# Minibinder interface with the phosphatase PrpC

The target is PrpC, a serine/threonine protein phosphatase from Rhodovulum. The binding site combines a helix and neighbouring loops from the middle of the chain with a hydrophobic helix near the C-terminus.

Target sequence: MPTGADLRLDAATGIGQGRREHQEDAIIADFTIGGEIGLAVLGDGMGGHAAGDVASRIVVTEVFSELKLQSDDPDRFARHAPGILRAAAREANGCIADHVRSHAETGGMGTTLVALAVARDRLFWVSVGDSPLFLFRDGQLHQINEDHSLAPQIDGMVRMGLLSAEEARTHPDRNCLTSALTGAEIGQIDCPDRPVDLAVGDIIVAASDGLTFIARDRIRAILSEYRRRTSAEIANALFSELEALGDPEQDNVCFTVIRVVARGWTPGVQPRRPAQPAPADRPRPRPDLAAARQRAGARRWAIPLPIRALFNLGKRAQ

Starting minibinder, 65 residues: MKFLDEVEELLKKASPDDAIFIIGIIFAGSNADELYMQMPEESRERKKKLYEKAKKLIEEEKKEK

Predicted structure:
């Protein structure tokens, strides 16, 4: 398992078409036992006439190949991981541009990207689009990557009392991406310089948005119940939940579940009595909504947004 | 800071829905066309003039680099 001195990884990867005519999700993962770097790369493709499967496959293959080539020196990789990840994303985006120039019928194709690496007990990633990267720790589920869709702005309006929760939930543009790999310059890219230090008991889930047909609290509950089971058992539990939901609109789904375990862990030594939970990270801060929400008059006036604060000049790609 | 001042002026007159759209288009930058084309046709028709204004600001910012 590719970890630092004291950790190992137990990983499982799943993919399903759901109720769609085509599979436009793609995923490649490498958590070979004895390897020093763990890798997962996924993309959620989009575009007419099944061009989304071309986009996601190009990007996933190109990013994974580049990361694998860069992984021959784990210490160097860990020191330079954010730069390596950003460059891989940009190079893969260039490959989409090349494909569209050669195959005009694929114009408008694109894909999200989540690429992660675990090196020296640290989690690094690059993310473009709305595919979630979750960390489960101490009974809580956190999405640690940015969401590059209109949903954050819509949800911000709810917190400000300028939209109702129902209006936000049913907003027709909610799932529109504000960033994707399309061959054009990438609009937003999430690739933190500071990694997440991993601890025994952590569960990482990288997924396409098809997994979020399961409510977030239900995902958390499944991970909590299965925290001592194998990643394969967790993956099967997630698929069983999707199947039980039976949503006629179920999107393509792909994901990798990665359990961080102690170096002496052996597959199949389950179940054990629950260990005392490690102290939880502090809860994610909840936004404080203004008391003026839901007032009819407040809904009709222009919002004097503090644009410089919302823009966060450091968040735009390059 | 001309770009940010112009965005703020555009947002002062915006409804909440238009503000969501403007901010989304600005963040999308080079992906603005893709964001716009993801929207239902009815939404695109309503926001066409606003899209052209926001895209013009993005283009002008790029030229100043």
């Amino acid at each position: 398992m590719p970890t630092g001195a004291d950790l190992r990884l137990d990983a499982a990867t799943g993919i399903g078409q759901g109720r769609r005519e085509h599979q436009e999700d793609a995923i490649i993962a490498d958590f070979t036992i004895g390897g020093e770097i763990g890798l997962a790369v996924l993309g959620d493709g989009m575009g007419g006439h099944a061009a989304g499967d071309v986009a996601s496959r190009i990007v996933v293959t190109e990013v994974f190949s580049e990361l694998k080539l860069q992984s021959d020196d784990p210490d160097r990789f860990a020191r330079h991981a954010p730069g390596i990840l950003r460059a891989a994303a940009r190079e893969a985006n260039g490959c989409i541009a090349d494909h569209v120039r050669s195959h005009a019928e694929t114009g408008g194709m694109g894909t999200t990207l989540v690429a992660l690496a675990v090196a020296r007990d640290r989690l690094f990633w690059v993310s473009v689009g709305d595919s979630p990267l979750f960390l489960f720790r101490d009974g809580q589920l956190h999405q640690i990557n940015e969401d590059h869709s209109l949903a954050p702005q819509i949800d911000g309006m709810v917190r400000m009392g300028l939209l109702s929760a129902e209006e936000a939930r049913t907003h027709p543009d909610r799932n529109c991406l504000t960033s994707a790999l399309t061959g054009a310059e990438i609009g937003q890219i999430d690739c933190p310089d500071r990694p997440v230090d991993l601890a025994v008991g952590d569960i990482i889930v990288a997924a396409s948005d098809g997994l979020t047909f399961i409510a977030r609290d239900r995902i958390r509950a499944i991970l909590s119940e299965y925290r001592r089971r194998t990643s394969a058992e967790i993956a099967n539990a997630l698929f069983s939940e999707l199947e039980a939901l039976g949503d006629p609109e179920q999107d393509n789904v792909c994901f990798t579940v990665i359990r961080v375990v102690a170096r002496g862990w052996t597959p199949g030594v389950q179940p054990r009595r629950p260990a005392q939970p490690a102290p939880a990270d502090r809860p994610r801060p909840r936004p404080d909504l203004a008391a003026a929400r839901q007032r009819a008059g407040a809904r009709r006036w222009a919002i004097p947004l503090p644009i410089r604060a919302l823009f966060n000049l450091g968040k735009r790609a390059q | 800071m001309k770009f940010l001042d112009e965005v703020e002026e555009l947002l002062k007159k915006a409804s909440p829905d238009d503000a969501i759209f403007i901010i989304g288009i600005i963040f999308a930058g080079s992906n603005a066309d893709e964001l716009y084309m993801q929207m239902p046709e009815e939404s695109r028709e309503r926001k066409k003039k606003l899209y052209e204004k926001a895209k013009k600001l993005i283009e002008e910012e790029k030229k100043e680099k």

All structures and binding effects described here are predicted by a model, and none is an experimental result.

In the starting design, binder helix 1 lies along target I307, R308 and F311. Helix 2 also reaches F311 and covers target L150, Q153, I154 and M157. The following loop and helix 3 meet the target loop running from D173 to E185. Each trial makes substitutions in the current lead, initially the starting design, and is judged against it.

## The target loop from H171 to E185

Trial 1 combines D5E and Q38W, and the model rates the variant less likely to bind. In the lead, binder D5 in helix 1 forms a salt bridge with target R308. Binder Q38 in helix 3 rests against target C176 and L177 and hydrogen-bonds to the L177 backbone. Tryptophan may be unable to reproduce that fit, but the variant cannot be placed reliably and the two effects are not separated.

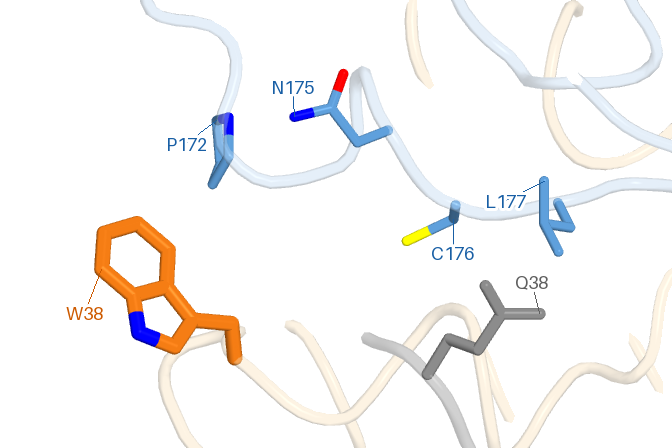
Q38W near target C176 and L177, overlaid on the lead's pose, with the old side chain gray, the new one orange and target residues blue. Throughout, dashed lines are the polar contacts of just the one model drawn; the text counts only contacts that most of the models share.

Trial 2, N31D, lowers the predicted likelihood of binding. Binder N31, in the loop after helix 2, hydrogen-bonds to the backbone of target E185. Aspartate has nearly the same shape, but it lacks the amide donor and brings a negative charge near a glutamate. Either could explain the result, although the variant's own contacts are uncertain.

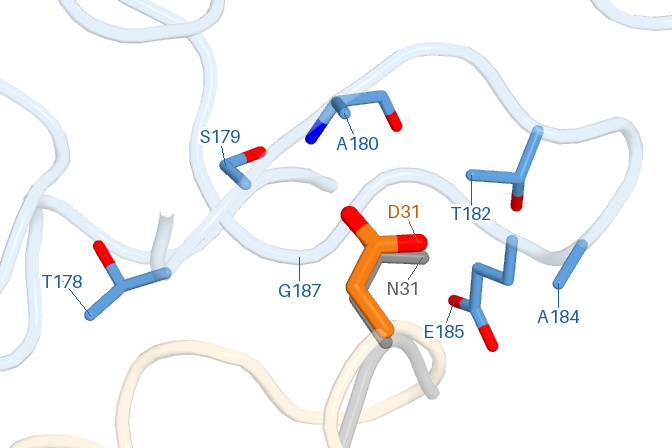
N31D overlaid on the lead's pose, among target A180, T182, E185 and G187.

With M1D and G29W, trial 3 is less likely to bind, by the model. Binder M1 only grazes target R308, and G29, just past helix 2, has no consistent partner. No dependable complex emerges, and the old contacts do not explain the loss. One possibility is that the turn needs glycine's small size or flexibility.

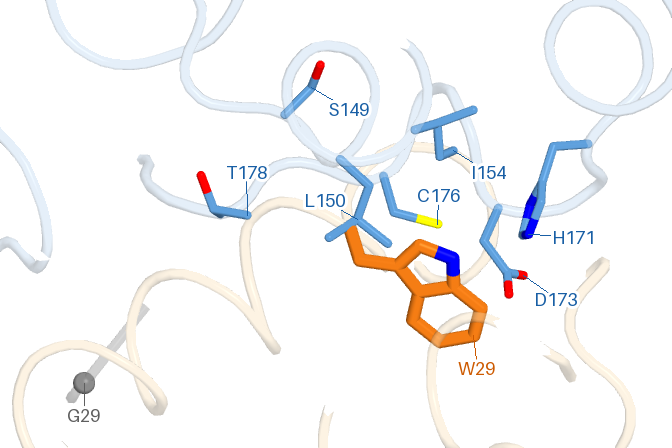
G29W overlaid on the lead's pose, near target L150, I154, C176 and T178.

Trial 4 pairs A28Q with N31Y, and predicted binding becomes less likely. Binder A28, at the end of helix 2, sits against target T178, close to where N31 bonds to the target backbone. Both replacements are bulkier and may crowd this stretch, though the model does not settle on a position for the variant.

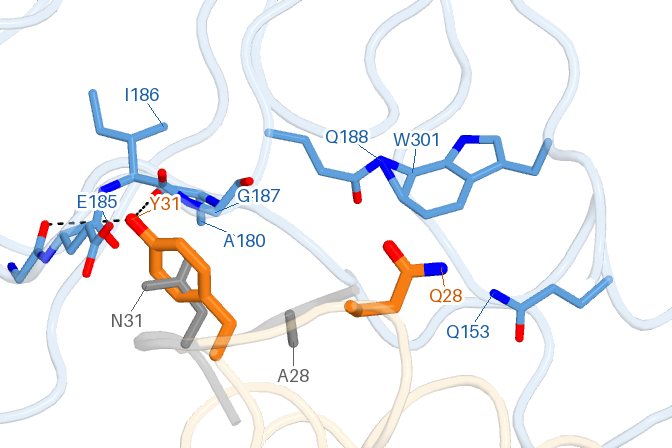
N31Y and A28Q with target Q153, A180, E185 and Q188.

L11I and A28L, in trial 5, give a design the model considers less likely to bind. Binder L11 in helix 1 touches target I307, and A28 touches T178. Isoleucine moves a branch next to the helix backbone, while leucine needs far more room than alanine. Shape may therefore be the problem, but the new contacts cannot be trusted.

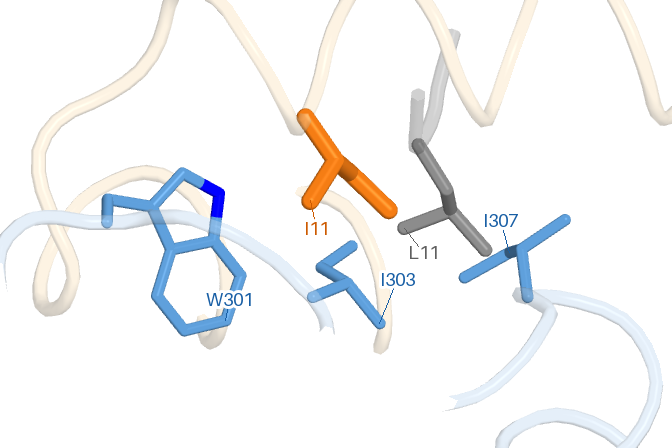
L11I beside target W301, I303 and I307.

Trial 6 introduces D17Y, which makes binding less likely in the model. Binder D17, early in helix 2, hydrogen-bonds to target H171. Tyrosine removes the charge and holds its polar group much farther out, so it probably cannot keep that bond. How the variant sits on the target is unresolved.

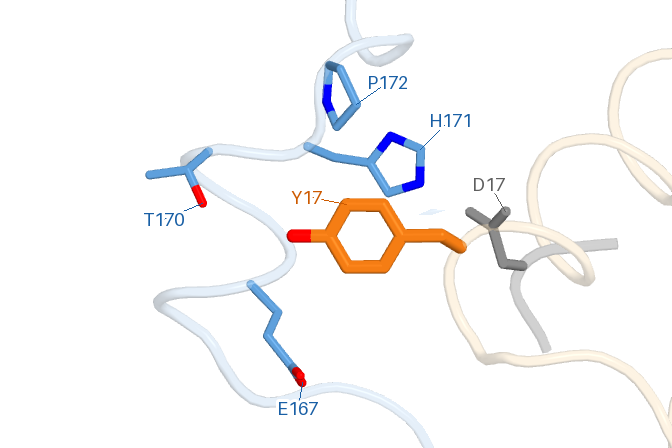
D17Y near target E167, T170, H171 and P172.

In trial 7, A28G and S30G reduce the modelled chance of binding. They remove the methyl group that meets target T178 and the loop hydroxyl that bonds to target E185. Glycines on both sides of binder G29 probably also loosen the end of helix 2. There is no reliable structure to distinguish these explanations.

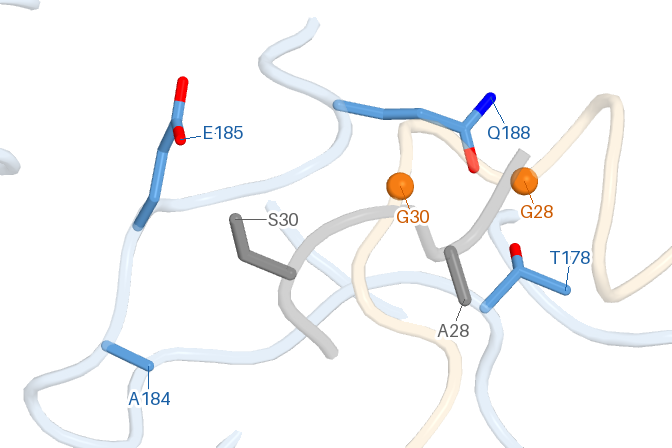
A28G and S30G with target T178, A184, E185 and Q188.

Trial 8 tests Q38Y alone, and the variant is predicted to be less likely to bind. Its placement is uncertain, but the glutamine it replaces both fits against target C176 and L177 and bonds to the L177 backbone. A rigid ring seems a poor substitute for that flexible amide. The starting design remains the current lead.

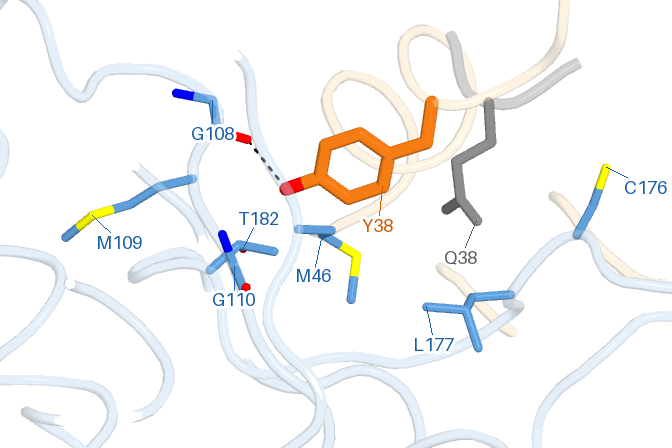
Q38Y among target M46, M109, C176 and L177.

## Helix 2 and the surface around target F311

Trial 9 makes the substitution F27K, and by the model the design is far more likely to bind. Binder F27 in helix 2 lies against target F311. Lysine keeps that contact and adds a hydrogen bond to the backbone of target L313, while elsewhere the salt bridge from binder D5 to target R308 disappears. The position appears to suit a side chain with a hydrocarbon stem for packing and a polar tip for bonding. This variant becomes the current lead.

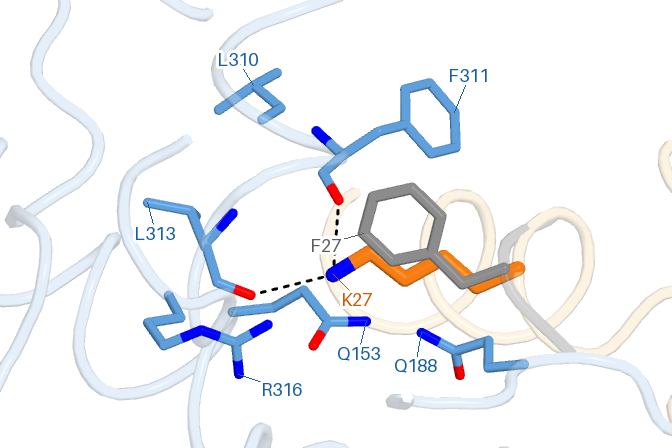
F27K with target Q153, Q188, F311 and L313.

Adding K12I and I23K in trial 10 leaves the design far less likely to bind, according to the model. Binder K12 in helix 1 only brushes target W301, whereas I23 in helix 2 nestles against Q153, L310 and F311. Burying a charge in that largely hydrophobic patch is a plausible cause, though I23K is not tested alone and the variant has no well-defined bound position.

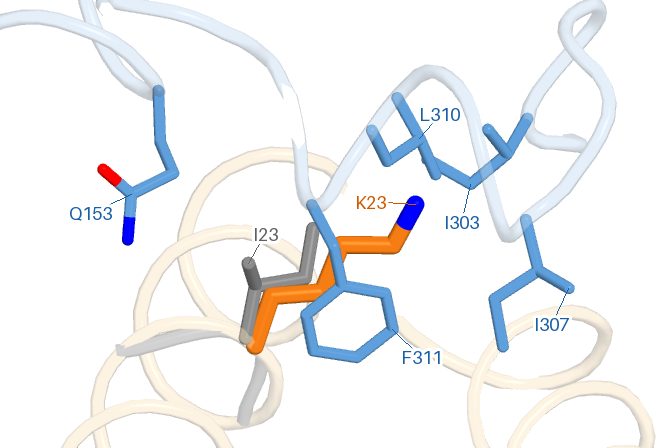
I23K overlaid on the lead's pose, near target Q153, I307, L310 and F311.

## Helices 2 and 3 at target F311 and T182

Trial 11 combines I26V and E34F, and the model finds the result more likely to bind. In helix 2, valine keeps isoleucine's contact with target F311. In helix 3, binder E34 hardly reaches target T182, but phenylalanine settles against M46, G110, A180 and T182. Binder N31 trades its bond to the E185 backbone for one to T182, and binder V7 leaves target I307.

The ring's wider packing is the likeliest source of the gain, although neither substitution is isolated. Both join F27K in the current lead.

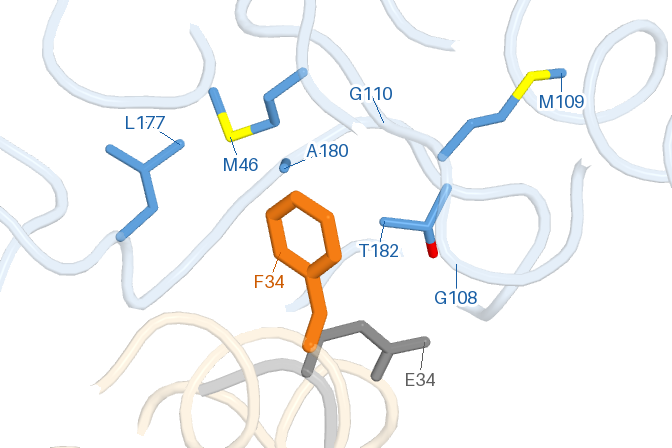
E34F among target M46, G110, A180 and T182.

## The edges of helix 1 and the loop after helix 2

Trial 12, L4E, leaves the predicted likelihood of binding about the same. In this lead, binder L4 in helix 1 makes only glancing contact with target R308, and glutamate does likewise. The opposite charges form no salt bridge, which suggests the position is too peripheral to matter much. The substitution is not kept.

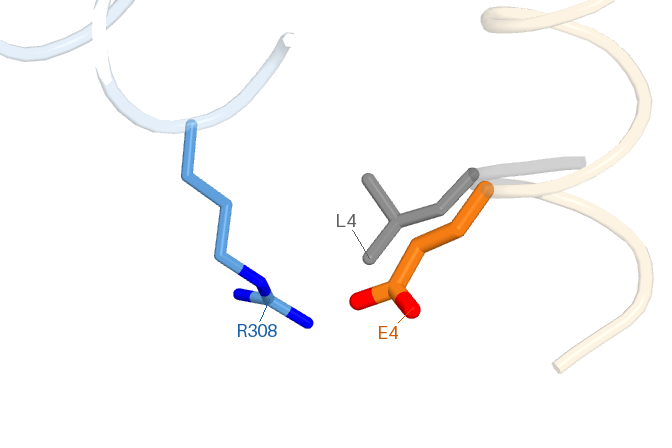
L4E beside target R308.

With N31Q, trial 13 is about as likely to bind as the lead, by the model. Binder N31 now hydrogen-bonds to target T182 and the backbones of A180 and G187. Glutamine keeps the T182 and A180 bonds and, in place of the G187 bond, leans on E185. Set beside the aspartate and tyrosine variants of the earlier lead, this suggests that a neutral amide matters more than its exact length. The lead keeps N31.

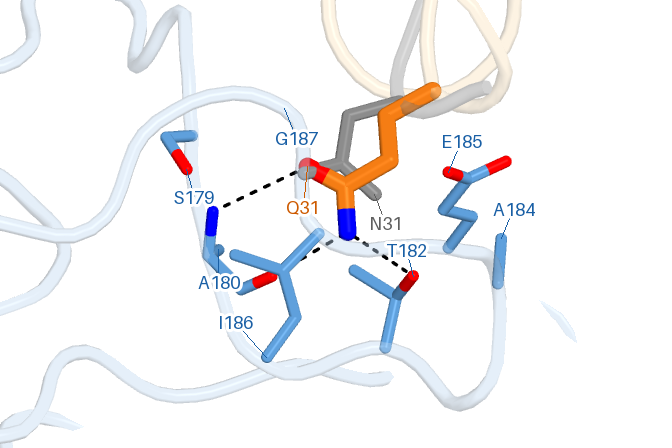
N31Q with target A180, T182, E185 and G187.

F3Y and S15D, in trial 14, make no appreciable difference to the modelled chance of binding. Neither aromatic residue at binder position 3 in helix 1 holds a lasting contact. In the loop before helix 2, aspartate lies against target W301 more fully than serine does, with no evident benefit. Neither substitution is carried forward.

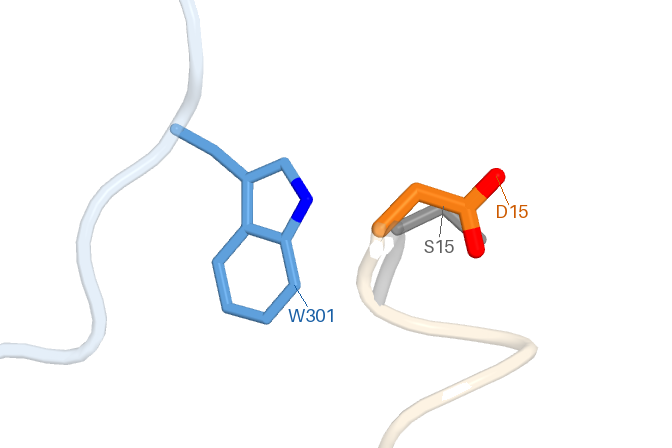
S15D beside target W301.

Trial 15 brings L4E and N31Q together, and the model sees binding as roughly equally likely. Binder E4 skims target K315 instead of R308, while Q31 bonds to T182 and the A180 backbone but not to G187. Two individually neutral substitutions stay neutral in combination, and the lead is unchanged.

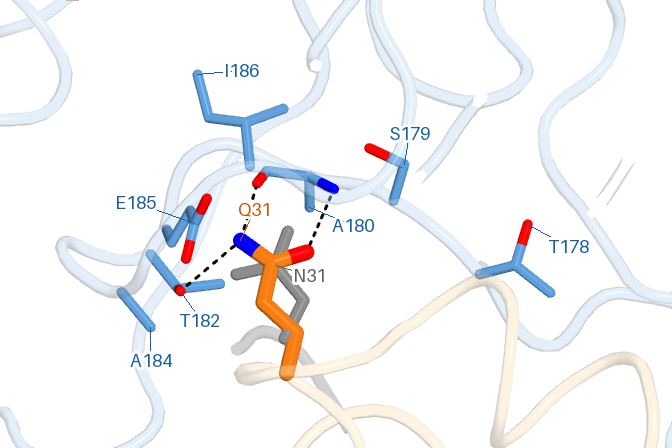
N31Q near target S179, A180, T182 and E185.

## The target loops around L162 and C176

Trial 16 introduces Q38V, and the design is less likely to bind in the model's estimate. The short, branched valine loses glutamine's contacts with target C176 and L177, including the backbone hydrogen bond. Neighbours shift too: binder F34 exchanges target A180 for G108 and M109, L35 exchanges L150 for L177, and N31 loses its G187 bond. Smaller and larger replacements both fare worse, so glutamine's reach and amide appear well matched here, and the lead retains it.

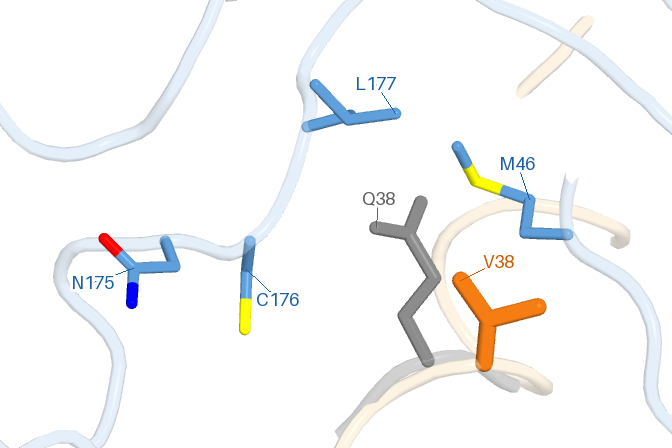
Q38V with target M46, N175, C176 and L177.

In trial 17, P16M and M39K make predicted binding far less likely. At the start of helix 2, methionine keeps proline's contacts with target L162 and W301 and adds L163. In the loop after helix 3, lysine replaces methionine's packing against target D173 and C176 with a salt bridge to D173. Binder S30 and N31 also gain hydrogen bonds to target E185.

However, binder D17 now lies close to the like-charged target D173, I20 loses target L150 and Q153, and K27 loses Q188. Repulsion and poorer seating of helix 2 may outweigh the new bonds, though neither substitution can be blamed alone. Both are dropped.

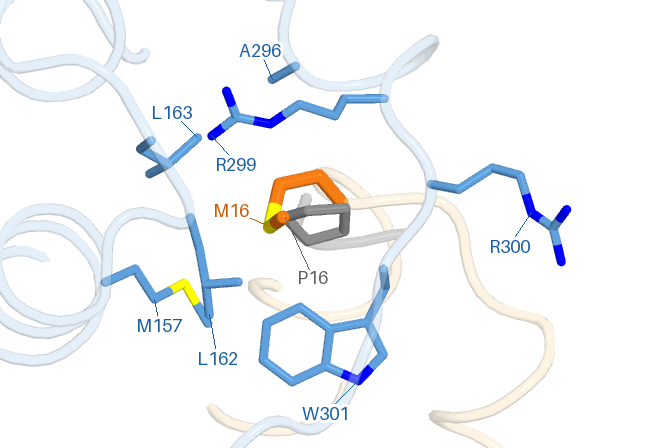
P16M among target M157, L162, L163 and W301.

## The whole interface

The best design overall comes from trial 11 and carries I26V, F27K and E34F. By the model, it is far more likely to bind than the starting design, and its interface is predicted with confidence.

Final sequence: MKFLDEVEELLKKASPDDAIFIIGIVKAGSNADFLYMQMPEESRERKKKLYEKAKKLIEEEKKEK

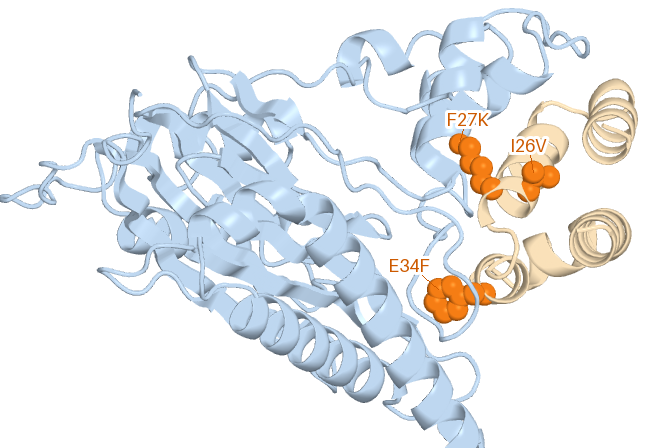
The final complex, with the target pale blue, the binder pale orange and the side chains of I26V, F27K and E34F as orange spheres.

The predictions favor a hydrophobic face on helix 2, with binder I20 against target L150, Q153, I154 and M157, and binder I23 and V26 against target F311. At position 27 they prefer lysine to phenylalanine. In the final complex it touches target F311 and Q188, and its hydrogen bond goes to Q153 rather than L313. At the other end of the helix, binder P16 meets target L162 and W301, and the short, acidic D17 bonds to H171. Helix 1 contributes E8 and L11 against target I307, while the changes tried at binder positions 3, 4 and 15 have little effect.

Along the target's loops, the predictions favor a neutral amide at binder position 31, glutamine at 38 for the L177 backbone, and probably an aromatic ring at 34 for the patch around M46 and T182. They argue against aspartate at 31, tyrosine at 17, and valine or an aromatic residue at 38. On the weaker evidence of paired substitutions, they also discourage a charge at 23, replacing the small residues at 28 to 30, and changing P16 and M39 together.